# Editing a minibinder against BilS

The target was BilS, a flavodoxin-like domain-containing protein from Clostridium symbiosum.

Target sequence: MKYAIVYSSRTGNTRQLAEKAFEVLGEREGGECVYFGEVPAGPLEGATAQRFREAEILYAGFWTDKGNADSGILSLFKELGKTDNMPPEIILFGTAGFGADQAYYDRIIQAAACELPESVKLKASFMCQGKMQQGVLERYRSMLEANPQDGRAKLMVDNYHAALTHPDGTDMAAFQHFLISSVPAAGMGE

Starting binder sequence: GPEFTKEEIEELEKNPSEGEEILESFAKKNGVNESEAADALERRFKKDPEKFWYFFITILFPE

This is the structural model for those sequences.
């Protein structure tokens, strides 16, 4: 079975997941990775576009930009759809700085799925927390200094510190289980 | 305290990714800090706290 792995990553969180997917899927029998890398630079043309078209499943990874999948990955979906190069099934994976909120993750995934061509099936999705940049901590601390009773600001500071180690080994183990479970080995090799 | 207008809320709902700018503009216009602007947003969504949290998280988590 031919598959492609594409990702958009600003600070490396999503790249770690994409590299894990490349490793895990590459170790399984019967699969052929036809593309592995970042969203292609420039217009999608020629052999690169054909590699996506040849894939039966697209694994697409994104980082969260203000509550949505980032514009790089979403622009790729639009271009693949317009040029009729989108694989028939997609698996989405992503990272967000705000952790442990499945409703928030589900909303991000639902919004990204709405950007897919109607003919494309969302087969499965996975999200985990990712390390946040230090600049947001200063913002949260300023809110807390201005109002020490602001439980929202305290929660955000606590979340920043919790995120520092993510994606961690537990996230990677969960992602590996997800990858194996979403495409059974018999279907991959047969 | 100050209140969001219907127009400001409609803009936020249409363009959640612009929420940081909308909140900043509200705070500047009304002479309040970010915590006070967040209080006003929470009051506006008092009957729908999940929607408040969605906007609050979207505004405060650029990644």
């Amino acid at each position: 079975m031919k598959y492609a792995i594409v990702y958009s990553s600003r600070t490396g969180n999503t790249r770690q997941l994409a590299e894990k997917a490349f490793e895990v899927l590459g170790e399984r029998e019967g699969g052929e990775c036809v593309y592995f890398g970042e969203v292609p630079a420039g217009p999608l043309e020629g052999a690169t576009a054909q590699r996506f078209r040849e894939a039966e499943i697209l694994y697409a990874g994104f980082w969260t930009d203000k509550g949505n999948a980032d514009s790089g990955i979403l622009s790729l979906f639009k271009e693949l759809g317009k040029t009729d190069n989108m694989p028939p099934e997609i698996i989405l994976f992503g990272t967000a700085g705000f952790g442990a909120d499945q409703a928030y993750y589900d909303r991000i995934i639902q919004a990204a799925a709405c950007e897919l061509p109607e003919s494309v099936k969302l087969k499965a999705s996975f999200m985990c927390q990712g390390k946040m940049q230090q600049g947001v901590l200063e913002r949260y601390r300023s809110m807390l200094e201005a109002n020490p009773q602001d439980g929202r600001a305290k929660l955000m500071v606590d979340n920043y510190h919790a995120a520092l180690t993510h994606p961690d080994g537990t996230d990677m183990a969960a992602f590996q289980h997800f990858l194996i479970s979403s495409v059974p080995a018999a279907g991959m090799g047969e | 305290g100050p209140e969001f207008t219907k127009e400001e809320i409609e803009e936020l709902e249409k363009n959640p990714s612009e929420g940081e700018e909308i909140l900043e503009s509200f705070a500047k216009k009304n002479g309040v800090n970010e915590s006070e602007a967040a209080d006003a947003l929470e009051r506006r969504f008092k009957k729908d706290p999940e929607k408040f949290w969605y906007f609050f998280i979207t505004i405060l988590f650029p990644e």

Every structure and outcome described here was predicted, and none was measured.

## The binder's tail and the target's loops

The first variant combined the binder edits P62->Y and E63->S, and it came out level with the starting design in the prediction. In the binder's C-terminal tail, P62 had made a backbone hydrogen bond with target K66, whereas tyrosine lay against target D65 and K66 without that bond. Serine gave up E63's salt bridge to target R10, but its backbone still bonded to target G97 and also reached T64. Gains and losses may have cancelled. The starting design remained the reference, the best design so far and the basis for the next variant.

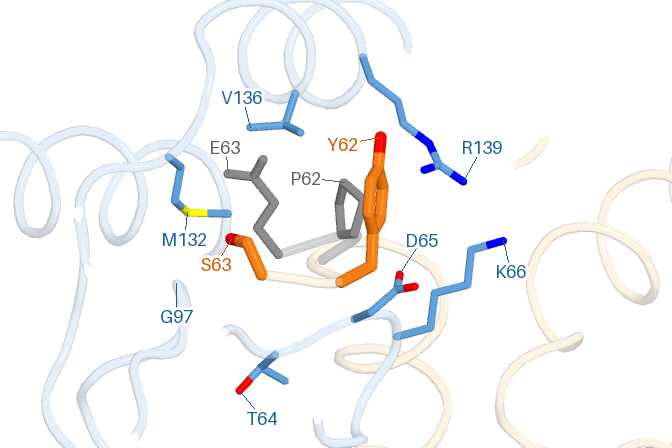
Binder edits P62->Y and E63->S are shown with old side chains in gray, new ones in orange, and target residues, including T64, D65, K66 and G97, in blue. Dashes in these pictures mark polar contacts in a single prediction; the discussion ignores those that don't recur across predictions.

Pairing S17->W with E63->S also left predicted binding essentially unchanged. In the binder's second helix, S17 had only grazed target K66, while tryptophan covered target D65, K66 and N68. Elsewhere, binder F61 lost its packing against target F98 and M132, which may have offset the added surface. Neither edit was kept.

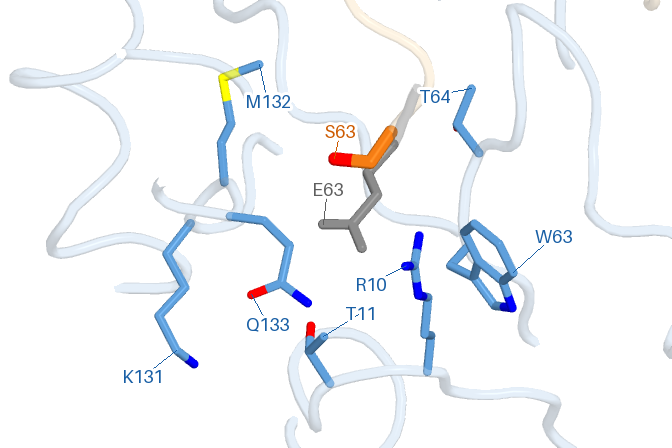
Binder edit E63->S is shown near target R10, T64 and Q133.

## The helices and tail facing target R152, F98 and K66

With A38->L and I57->K, the next variant came out far ahead in the prediction. The small A38, in the binder's third helix, had scarcely reached target R152; L38 packed against it and hydrogen-bonded to it through the backbone. In the fourth helix, K57 preserved isoleucine's packing against target F98 and Y104 and added a salt bridge to target D101. Lysine plausibly suited this spot because its hydrocarbon stem can lie on aromatic rings while its charged tip meets an acid. Neither edit was tested alone, and both entered the new reference.

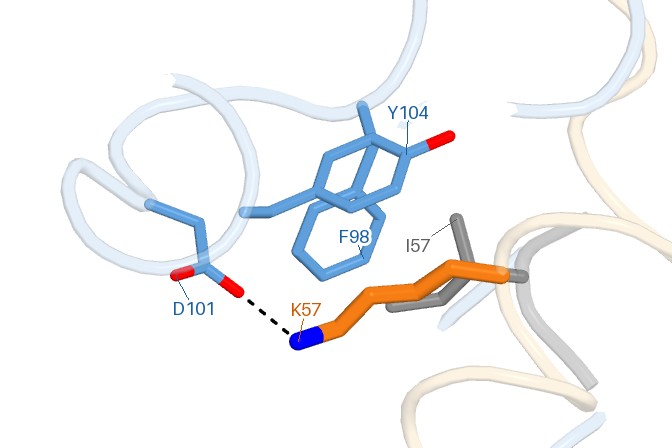
Binder edit I57->K is shown with target F98, D101 and Y104.

P62->Y with E63->N was predicted to destabilize the complex greatly. Tyrosine again lacked the backbone bond to target K66. Asparagine turned toward target T11, W63 and T64, abandoning E63's hydrogen bonds to target G97 and Q133. The earlier, neutral variant containing Y62 had kept the G97 bond, so disturbing both tail anchors may have been the problem, although the reference had also changed.

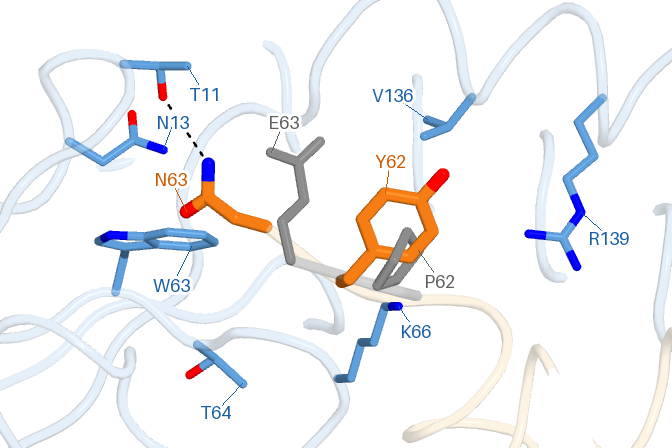
Binder edits P62->Y and E63->N are shown with target T11, W63, T64 and K66.

The variant carrying D39->Y and T58->W fell far behind in the prediction. Binder D39 had formed a salt bridge with target R152, and binder T58 had rested against target K66 and G67. The variant could not be placed reliably on the target, so its contacts were unknown. Lost charge and excess bulk were both possible causes.

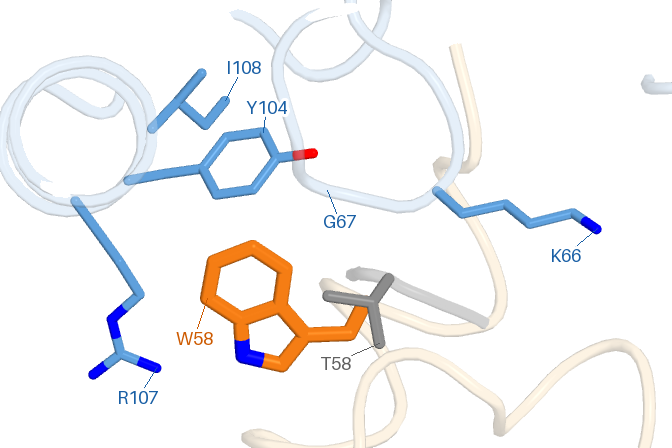
Binder edit T58->W is shown near target K66, G67, Y104 and R107.

## The binder's third helix beside target M143

On its own, L38->F was predicted to diminish binding. Phenylalanine settled against target M143 and lost both the packing and the backbone bond that leucine had made with target R152. Hydrophobicity alone apparently did not suffice here; leucine's smaller, branched shape seemed to fit better.

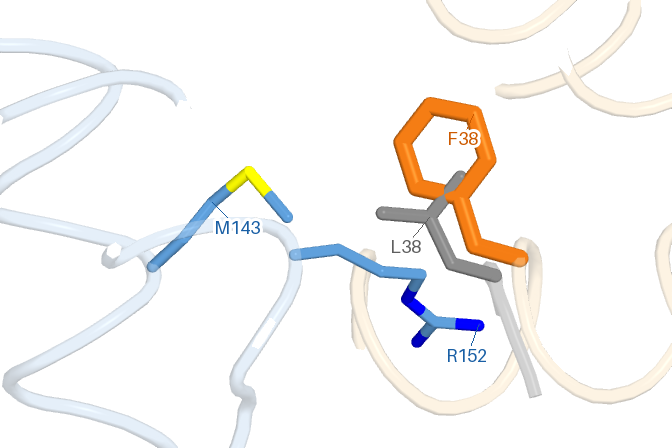
Binder edit L38->F is shown with target M143 and R152.

E34->F together with I59->Q was predicted to diminish binding sharply. Binder E34 had paired with the charge of target R139 and touched target M143, whereas phenylalanine only lay against R139. Binder I59 had hardly met the target, and glutamine gained a hydrogen bond to the backbone of target K66. Meanwhile, binder S35 lost its bonds to target D150 and R152, so the cost may have arisen partly beyond the edited positions.

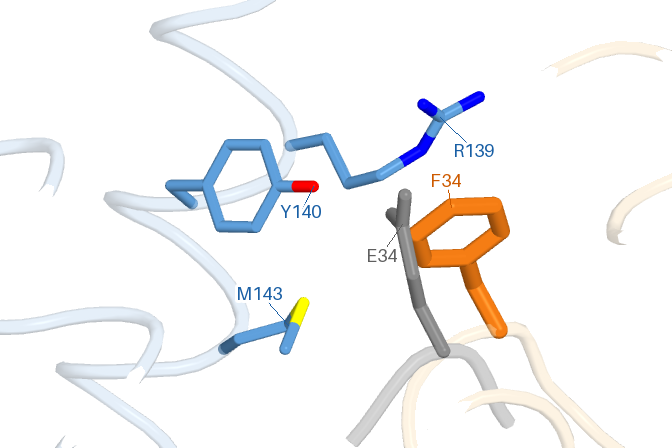
Binder edit E34->F is shown beside target R139, Y140 and M143.

Combining S35->Y with P62->Y put the design far behind in the prediction. Binder S35 had hydrogen-bonded to target D150 and R152. Tyrosine replaced those bonds with broad contact from target M143 to A153, and binder L38 lost its backbone bond to target R152. Binder Y62 bonded to target R139 but again gave up K66. Wider contact apparently failed to make up for specific hydrogen bonds, though neither edit could be blamed alone.

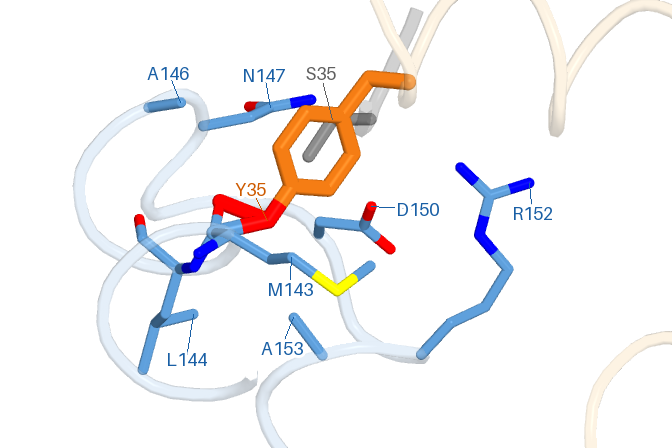
Binder edit S35->Y is shown among target M143, N147, D150 and R152.

## The end of the binder's fourth helix

T58->H and E63->L were together predicted to destabilize the complex severely. Histidine left threonine's place against target K66 and G67 for target Y104 and R107. Leucine kept the backbone bond to target G97 but traded Q133 for contacts including target F98 and M156. Binder E20, L38 and Y54 all lost contacts, suggesting that the binder had shifted as a whole. The reference still carried only A38->L and I57->K.

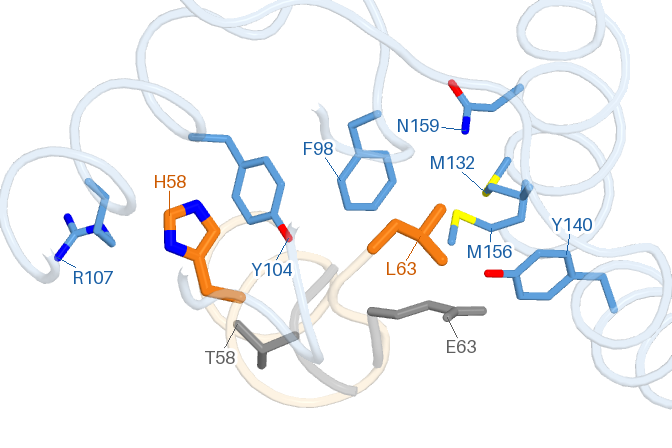
Binder edits T58->H and E63->L are shown near target F98, Y104, R107 and M156, with the old binder laid onto the new pose.

The single edit L60->M was predicted to boost binding. Methionine retained leucine's packing against target M143 and M156 and its backbone bond to target Y140, while adding packing against target R139 and Y140. Its longer, flexible chain probably filled this largely hydrophobic patch more fully without disturbing its neighbours. This variant became the reference.

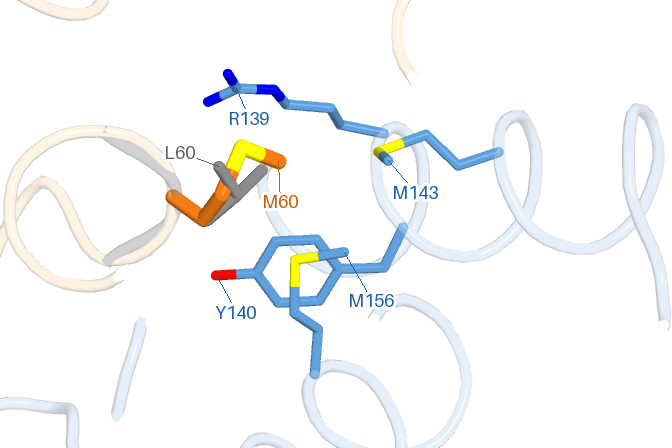
Binder edit L60->M is shown with target R139, Y140, M143 and M156.

Next, K47->N with T58->V came out ahead in the prediction. Binder position 47, in a loop, had no lasting contact with the target before or after. Valine sat against target K66 and G67 just as threonine had. Replacing a hydroxyl with a methyl group can make burial easier, but the contacts did not explain the gain or show which edit caused it. Both were carried into the reference.

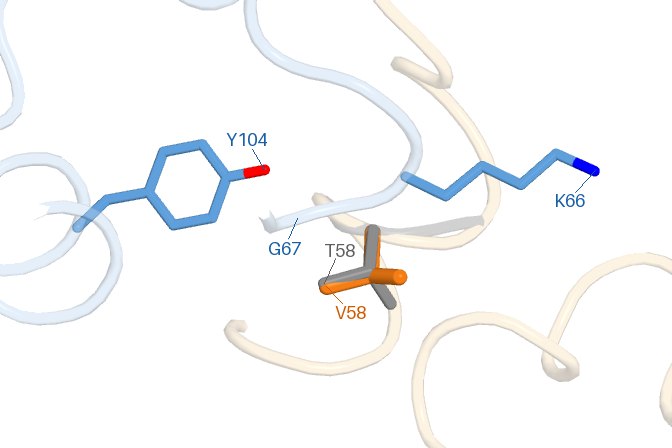
Binder edit T58->V is shown beside target K66, G67 and Y104.

## Around target R152 and R139

D39->Q with the reversal V58->T was predicted to diminish binding greatly. Threonine kept valine's contacts, but glutamine lost D39's salt bridge to target R152 and merely brushed target N147. Binder S35 and L38 also lost contacts with R152. Because earlier references had tolerated T58, the missing charge was the likelier main cause, though it was not isolated.

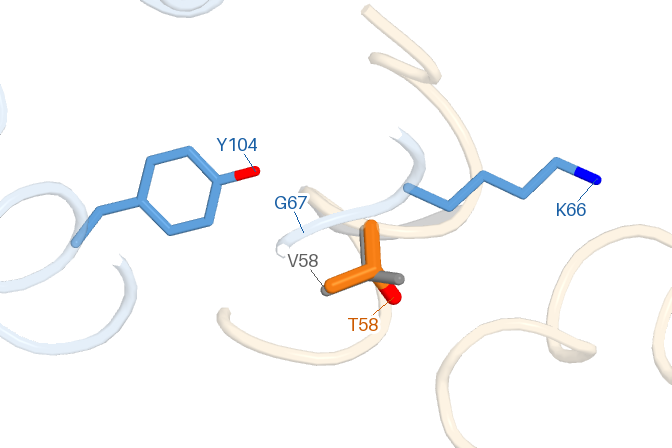
Binder edit V58->T is shown near target K66, G67 and Y104.

E34->L made no clear difference to predicted binding and was not kept. Leucine maintained the packing against target M143 without the salt bridge to target R139. That bridge therefore seemed dispensable, and its loss alone probably did not explain the earlier result with E34->F and I59->Q.

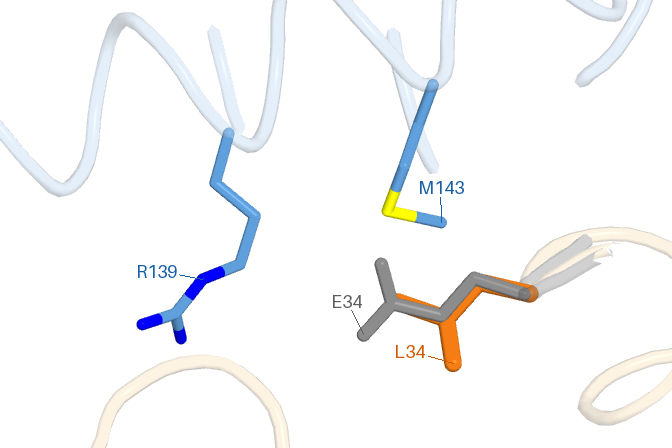
Binder edit E34->L is shown with target R139 and M143.

The pair L38->D and F61->M came out behind in the prediction. Aspartate lost leucine's hold on target R152 and brought a negative charge close to target D150, where repulsion was likely. Methionine kept F61's packing against target F98, M132 and M156 and added G97, but no longer reached Y140 or N159. Either edit could have contributed.

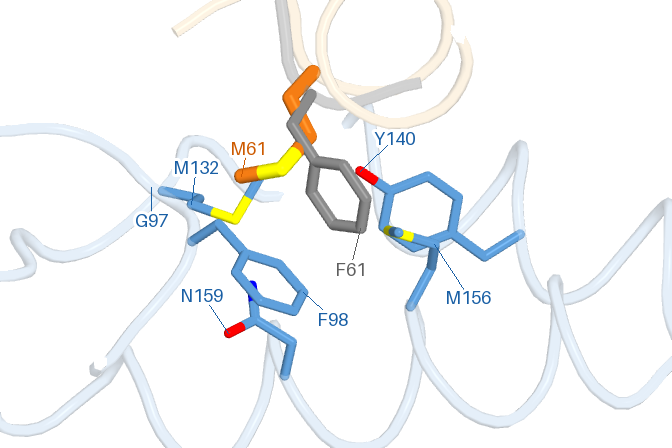
Binder edit F61->M is shown among target F98, M132, Y140, M156 and N159.

D39->Y with P62->H was predicted to destabilize the complex substantially. Tyrosine lay against target R152 but could not replace the salt bridge, and binder L38 lost its packing there. Histidine preserved proline's backbone bond to target K66. This again suggested a need for the acid at binder position 39, although D39 was never edited alone.

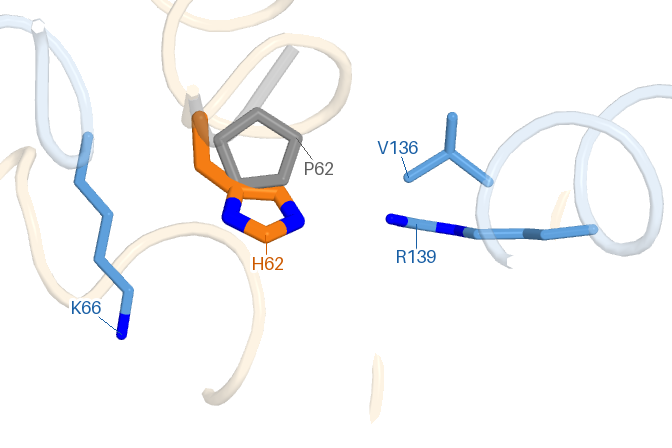
Binder edit P62->H is shown with target K66, V136 and R139.

## The whole interface

The best design carried A38->L, K47->N, I57->K, T58->V and L60->M. It came out far ahead of the start in the prediction, with a confidently modelled interface.

Final binder sequence: GPEFTKEEIEELEKNPSEGEEILESFAKKNGVNESEALDALERRFKNDPEKFWYFFKVIMFPE

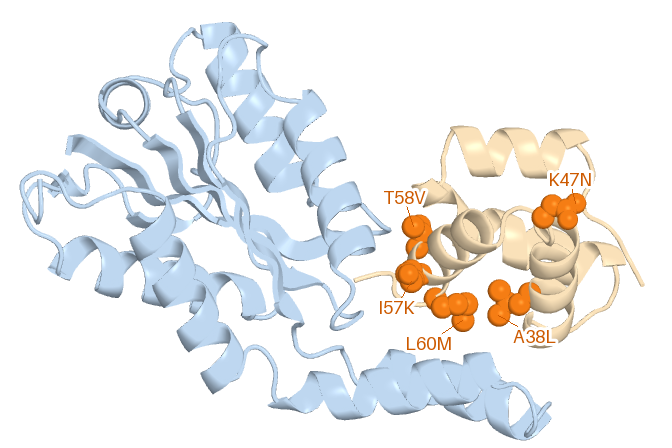
The final complex is shown with the target in pale blue, the binder in pale orange, and side chains that differ from the start as orange spheres.

The predictions favored a binder that surrounded target R152, with acids at binder positions 39 and 42, a small hydrogen-bonding serine at 35, leucine at 38, and aromatic rings at 52, 53 and 56. Of these, 42 and the aromatic positions were never varied. On the hydrophobic surface around target F98, Y140 and M156, they favored flexible methionine at binder position 60 and phenylalanine at 61. The preferred design also had lysine at 57, reaching target D101, compact valine at 58, and a tail whose backbone bonded to target K66 and G97.

Changes to avoid, mostly inferred from paired edits, were removing the charge at binder position 39, placing an acid at 38, putting rings at 35, 38 or 58, and releasing both tail anchors together. Overall, the predictions favored side chains that extended the existing contacts over bulky ones that rearranged them.